User: The target is a CRM domain-containing protein from the FCB group.

Target sequence: MPDRLTASQRAHLRSLAHDQDPLIHVGKEGLTEAVEQAIAEAFNTRELVTIRVLDNAPRDVRDLAEAVAGALDDVRVVETRGGTALLYRPHPDDPEITLPEAATN

Starting binder: SREAFVEEAAEIILRAIREMGGGPLSEEEVRSALRRIFAATSSHEELLEYIRRNPESYARQFREMARRARRR

Predicted structure:
């Protein structure tokens, strides 16, 4: 598996998604098959997905975001902020987002 | 019901798309995507409130969805 995103790469991805409101909300049921499927399907048409983890969720936003990344192929957590998390997955055949070079920043 | 939330969200988002000058999305494409999104959470009223608060943000996301899907 590839290494984690660099600070420069995360900053680039944050900039691309800065006004993206959360598309998928995760509530008291937590990370369910329906949530996994909804996020996976969102990644069919985009490379950046913002989710919201509600206050009544059984896990905090960081734990949930990392669980999503572990459940799906090639998904990385870009950032968590408050109750939201930004997730990234490049399209395997036709990537649209070009990351800045993986420097030793 | 879940379908009632989906229909109200679709009305809001479709209106926002029209106000942006229209777009390539069909009404059924919007509803189909919303059905999957609402199926993922039992907190339907809160999700609908997010859509009501900033419908243009969601309209832009749905317009991008349609653009990407047609390229495949």
């Amino acid at each position: 598996m590839p290494d984690r995103l660099t600070a420069s790469q995360r900053a680039h991805l944050r900039s691309l998604a800065h006004d993206q409101d959360p598309l998928i909300h995760v509530g008291k049921e937590g990370l369910t098959e329906a949530v996994e499927q909804a996020i996976a399907e969102a990644f069919n048409t985009r490379e950046l997905v913002t989710i919201r983890v509600l206050d009544n969720a059984p896990r905090d936003v960081r734990d949930l975001a990392e669980a999503v990344a572990g459940a799906l192929d090639d998904v990385r957590v870009v950032e968590t902020r408050g109750g939201t998390a930004l997730l990234y997955r490049p399209h395997p055949d036709d990537p649209e987002i070009t990351l800045p070079e993986a420097a030793t920043n | 019901s879940r379908e009632a939330f989906v229909e109200e969200a679709a009305e809001i988002i479709l209106r926002a798309i029209r106000e942006m000058g229209g777009g390539p999305l069909s009404e059924e494409e919007v509803r189909s995507a919303l059905r999957r999104i609402f199926a993922a959470t039992s907190s339907h009223e809160e999700l609908l409130e997010y859509i009501r608060r900033n419908p243009e943000s969601y309209a832009r996301q749905f317009r991008e969805m349609a653009r990407r899907a047609r390229r495949r």

Every structure and binding effect here is computed rather than measured.

What do the binder changes E46I and R71M do to affinity?

Advisor: They are predicted to leave it about the same. Ile46 keeps Glu46's packing against target Leu54 but loses the salt bridge to target Arg52, while Met71 gives up bridges to target Asp94 and Glu96. Those charge pairs seem dispensable here. The starting binder remains the template.

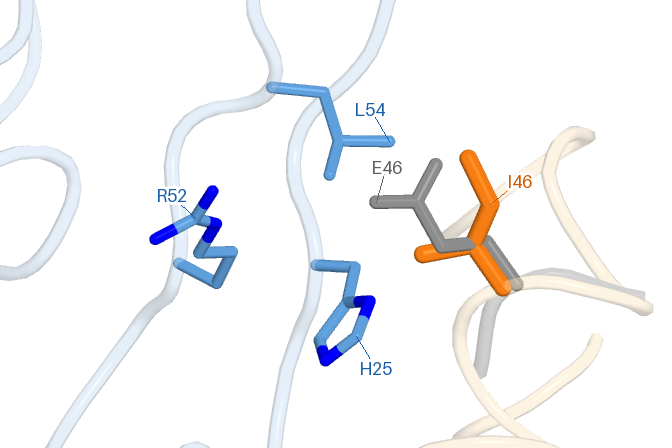
E46I beside target His25, Arg52 and Leu54, with the old side chain gray, the new one orange and target residues blue. The close-ups each come from a single predicted structure, whose polar contacts are dashed; the discussion ignores those that don't recur across predictions.

User: For the A40S mutant, which way does binding move?

Advisor: Sharply downward, in the prediction. Ala40, in the binder's second helix, rests against target Val35, and with serine no reliable bound arrangement emerges. A hydroxyl probably suits this nonpolar contact poorly.

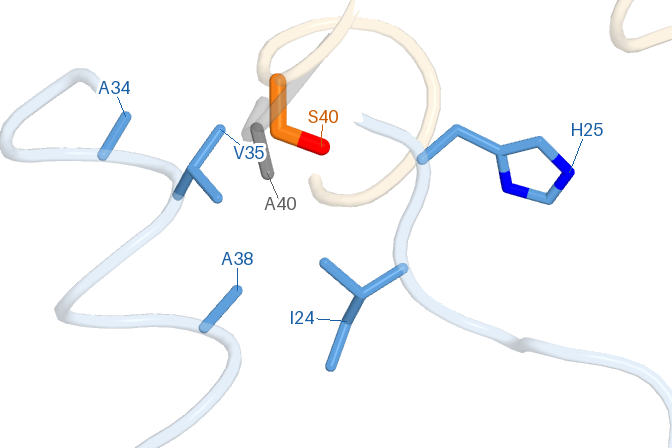
A40S near target Ala34, Val35 and Ala38.

User: Sort I37L with F62L: stronger binder, weaker binder or no change?

Advisor: A much weaker predicted binder. In the template, Ile37 touches target Leu23 and Phe62 has no consistent target partner. The mutant cannot be placed with confidence, and either change could be responsible.

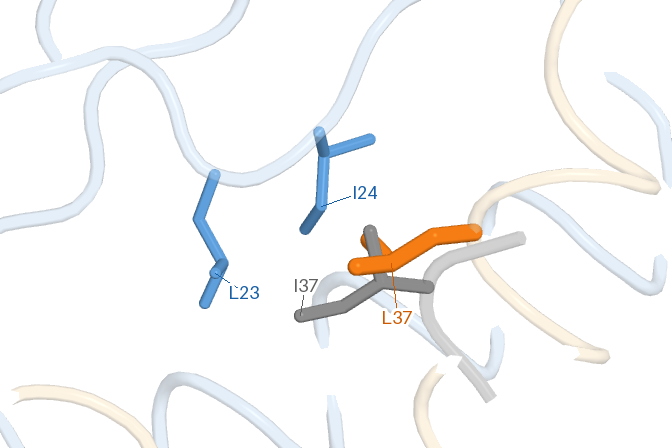
I37L beside target Leu23 and Ile24.

User: What do Y50I and Y58Q do to affinity?

Advisor: They greatly reduce predicted affinity. Binder Tyr50 lies against target Pro22, His25 and Arg52, hydrogen-bonding to the last. Binder Tyr58 covers target Asp21 and Leu23 and bonds to the target's Pro22 backbone. With both rings gone, the binding mode is uncertain, suggesting that at least one matters.

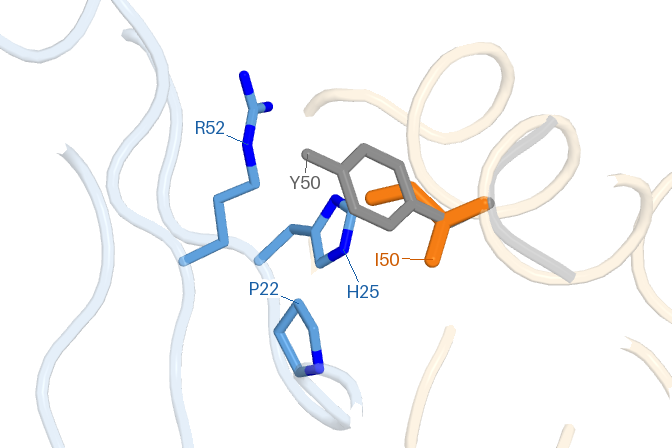
Y50I laid onto the template's pose, with target Pro22, His25 and Arg52.

User: Which direction does binding take with M65Y?

Advisor: No clear shift is predicted. In the binder's fourth helix, Tyr65 keeps methionine's contact with target Thr45 and adds target Arg46. Binder Arg68, however, loses its packing on that threonine and its hydrogen bond to target His91, perhaps cancelling the gain.

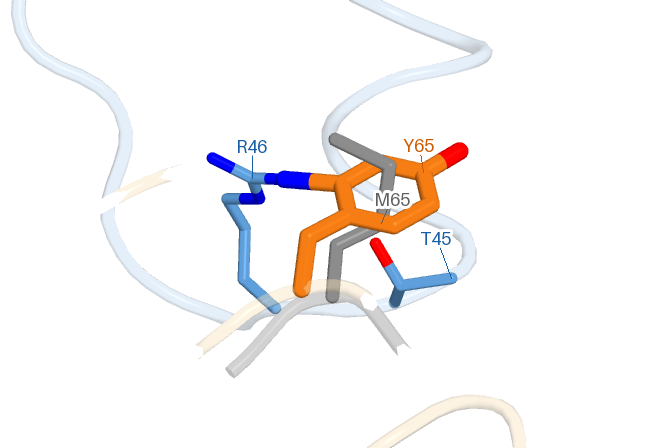
M65Y beside target Thr45 and Arg46.

User: Is the N54D mutant stronger, weaker or unchanged?

Advisor: About unchanged, as modelled. Asn54, in a binder loop, hydrogen-bonds to target Asp21, whereas aspartate puts a like charge beside it. New contacts may compensate, including a bond from binder Thr41 to the backbone of target His25.

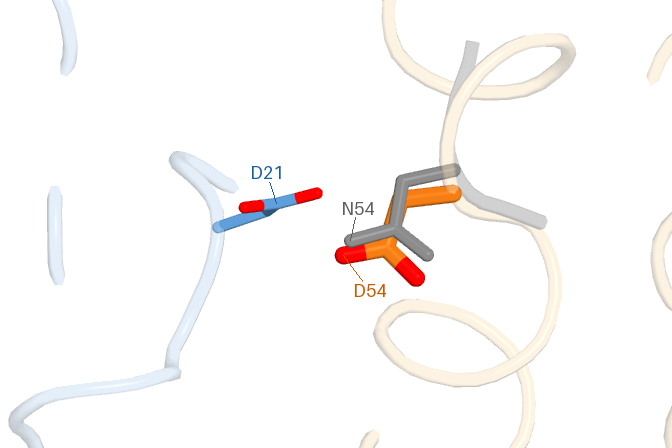
N54D beside target Asp21.

User: How do S43D and L47V affect affinity?

Advisor: They raise predicted affinity, and this mutant becomes the template. Binder Ser43 only grazes the target. Asp43 forms a salt bridge and a backbone hydrogen bond with target Lys28, bonds to target Asn56 and meets target Leu54, though it sits near the target's negative Glu29. Val47, like leucine, rests on target His25. This pair alone cannot show which change helps.

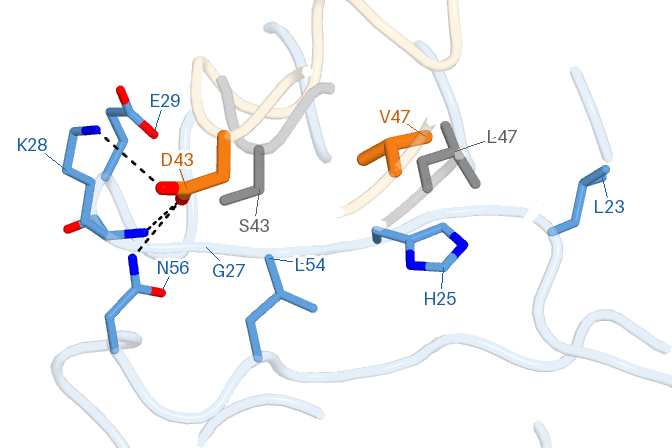
S43D and L47V among target His25, Lys28, Glu29, Leu54 and Asn56.

User: For Q61F, which way does binding go?

Advisor: Predicted binding deteriorates steeply. Binder Gln61 hydrogen-bonds to target Arg46 and the backbone of target Asp21. Phenylalanine lies against target Leu23 and Arg46 but can make neither bond, and binder Ile37 loses touch with that leucine. Nonpolar bulk seems a poor substitute for these polar links.

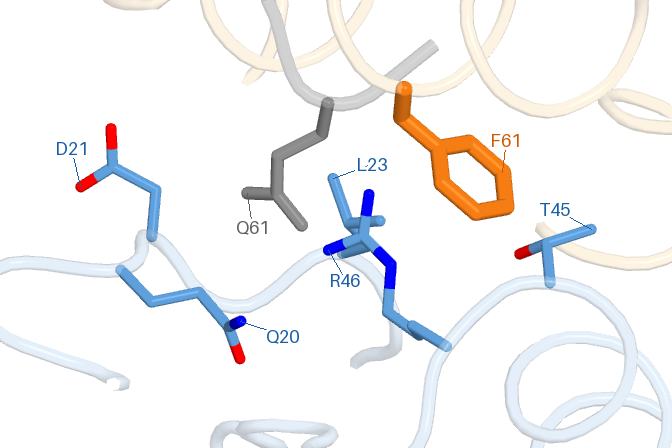
Q61F near target Asp21, Leu23 and Arg46.

User: Where does A39V with R68H fall: stronger, weaker or no change?

Advisor: Weaker, by prediction. Binder residue 39 only brushes target Ala34 either way. His68 stays against target Thr45 but lacks arginine's bond to that backbone and its salt bridge to target Glu96. Binder Asp43 also loses its bridge to target Lys28. These losses may explain the drop, though neither change is isolated.

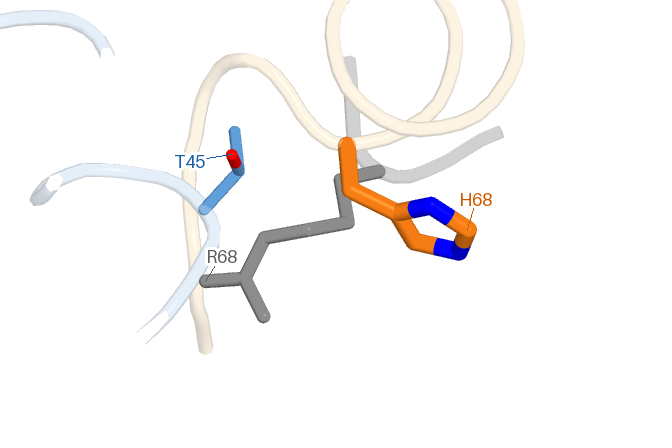
R68H beside target Thr45, with the old binder laid onto the new pose.

User: What does R36P do to affinity?

Advisor: It raises computed affinity and joins the template. In the binder's second helix, Arg36 leans on target Glu41, while proline sits against target Ala38. Binder Met65 also gains target Leu23, and binder Arg72 bonds to the backbone of target Asn44. Proline often disrupts helices, but its compact ring may fit more snugly here.

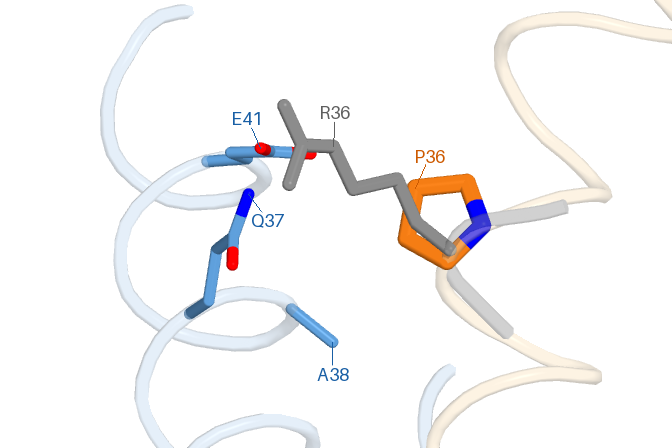
R36P near target Gln37, Ala38 and Glu41.

User: Give the direction of any binding shift for A33I.

Advisor: Upward: predicted binding improves, and the template takes on Ile33. Neither alanine nor isoleucine steadily touches the target, so direct contacts do not explain it. The effect may be indirect, as binder Pro36 now reaches target Glu41, binder Tyr50 regains its bond to target Arg52, and binder Arg68 meets target His91.

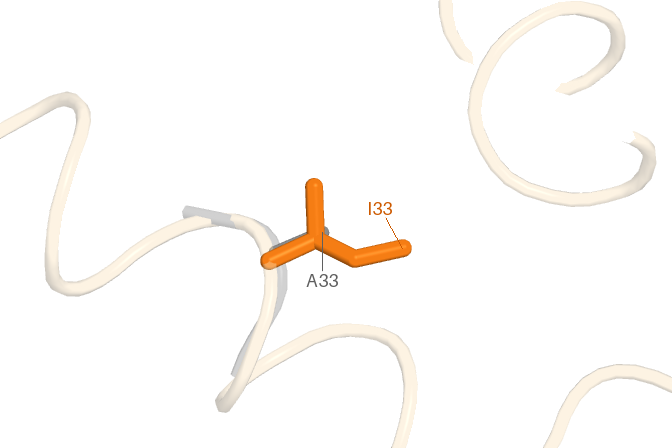
A33I, with no target residue close enough to draw.

User: Sort P36R with Q61L: stronger, weaker or no change?

Advisor: Far weaker, in the prediction. Arg36 forms a salt bridge with target Glu41 but gives up proline's contact with target Ala38. Leu61 touches target Leu23 in place of glutamine's bonds to target Asp21 and Arg46. Given the earlier single changes at these positions, both may contribute.

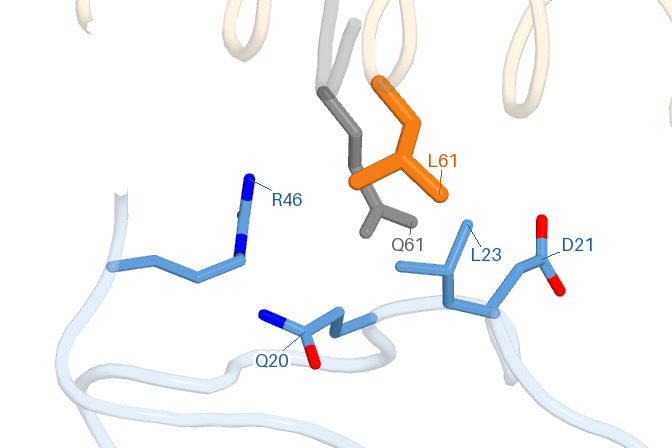
Q61L near target Asp21, Leu23 and Arg46.

User: What does R71K do to affinity?

Advisor: It leaves expected affinity about where it is. Near the binder's end, Arg71 pairs with target Asp94 and Glu96, while lysine keeps only the aspartate. This fits the tolerance seen in the mutant carrying Met71. The template keeps arginine.

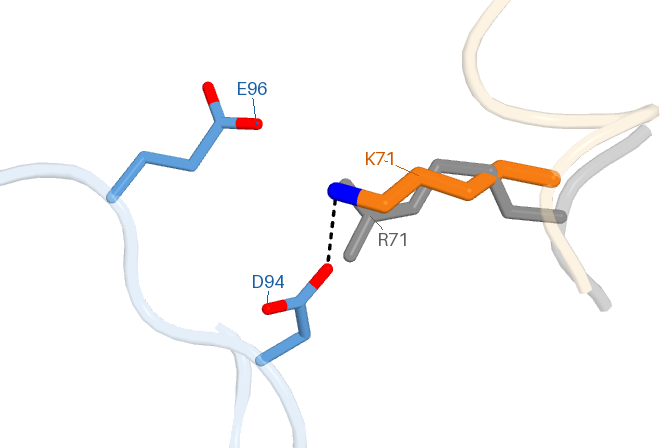
R71K beside target Asp94 and Glu96.

User: For A40Y, which way does binding move?

Advisor: Far downward, as computed. Tyr40 meets target Ala38 instead of Val35. Binder Pro36 loses its packing on the target helix, and binder Thr41 comes off target His25. The ring probably crowds a spot that, judging also from serine, prefers something small and nonpolar.

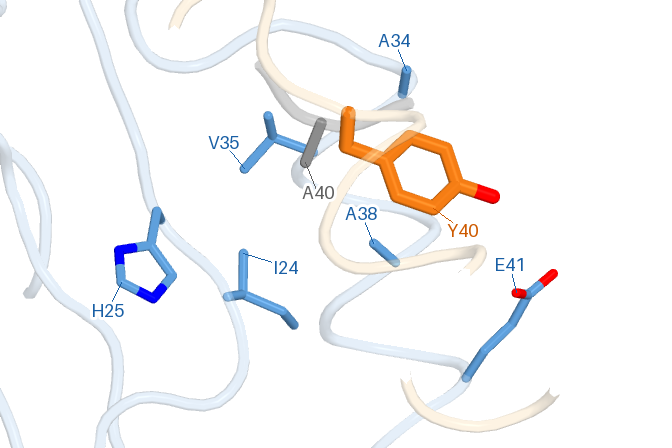
A40Y among target His25, Val35, Ala38 and Glu41.

User: Is D43S stronger, weaker or unchanged?

Advisor: Essentially unchanged in predicted binding, so the template stays. Serine loses aspartate's links to target Lys28 and only skims target Leu54 and Asn56. Since undoing S43D costs so little, L47V probably supplies the earlier gain, despite aspartate's richer contacts.

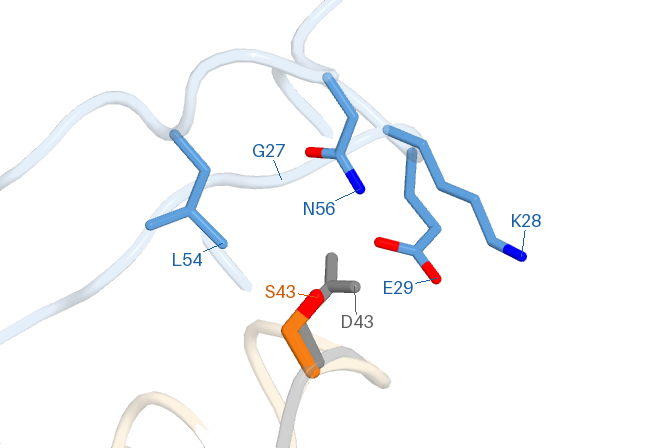
D43S near target Lys28, Leu54 and Asn56.

User: How does D43E affect affinity?

Advisor: It leaves modelled affinity much the same. Glu43 retains the packing on target Leu54 and the bond to target Asn56 but drops the links to target Lys28, which again look optional. Asp43 stays in the template.

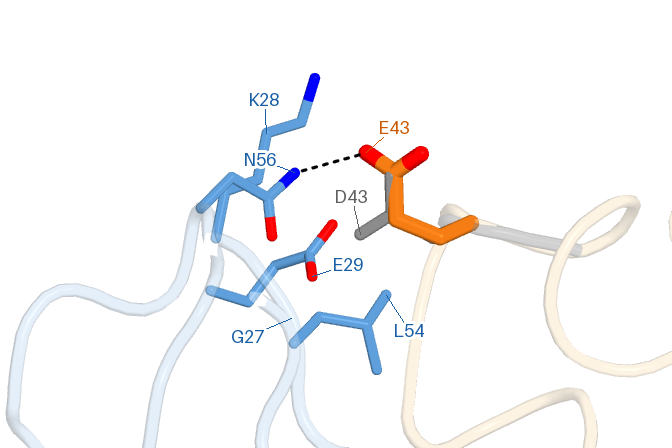
D43E near target Lys28, Leu54 and Asn56.

User: Which direction does binding take with R68Y?

Advisor: Downward: predicted binding deteriorates. Binder Arg68 lies along target Thr45 and His91 and forms salt bridges with target Asp94 and Glu96. Tyrosine keeps the packing and touches the glutamate but makes neither bridge, suggesting that positive charge matters here.

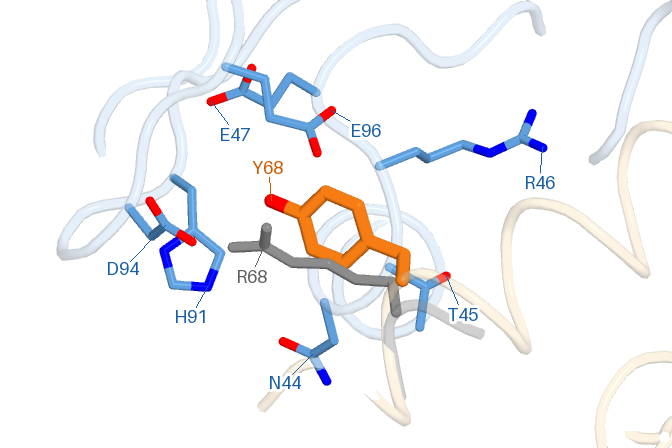
R68Y among target Thr45, His91, Asp94 and Glu96.

User: Sort D43T with V47T: stronger, weaker or no change?

Advisor: A much weaker predicted binder. Of aspartate's contacts, Thr43 keeps only target Leu54. Thr47 still rests on target His25 and adds a hydrogen bond to it, but binder Thr41 loses that histidine. Because position 43 tolerates other residues, polarity at 47 is the likelier cause, though neither change appears alone.

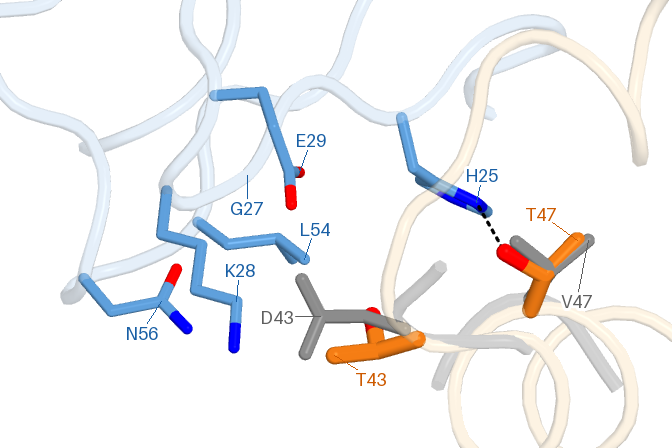
D43T and V47T near target His25, Lys28, Leu54 and Asn56.

User: Which design ranks best overall?

Advisor: The template carrying A33I, R36P, S43D and L47V, which is predicted to bind far better than the start.

Its sequence: SREAFVEEAAEIILRAIREMGGGPLSEEEVRSILRPIFAATSDHEEVLEYIRRNPESYARQFREMARRARRR

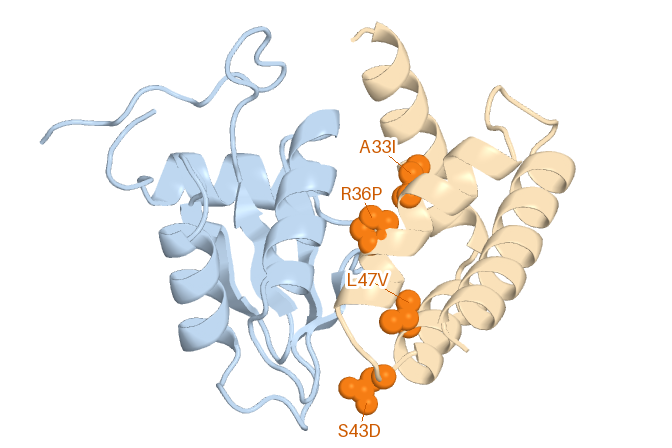
The whole final complex, with the target pale blue, the binder pale orange and side chains that differ from the start as orange spheres.

User: What does this target want from a binder?

Advisor: The predictions favor compact, nonpolar binder residues: Pro36 against target Ala38 and Glu41, Ala40 against target Val35, and probably Val47 against target His25. They also favor Ile33, which has no steady target contact. Binder Ile37, Tyr50 and Tyr58 cover the target stretch from Asp21 to His25 and look worth keeping, as does binder Phe62, though that evidence comes from paired changes.

Among polar contacts, they favor binder Gln61 bonding to target Asp21 and Arg46, and a positive Arg68 facing target Asp94 and Glu96. Binder positions 43, 46, 54, 65 and 71 appear more forgiving. The predictions argue against serine or a bulky ring at 40, hydrophobic replacements at 61, losing the charge at 68 and, less certainly, a polar side chain at 47.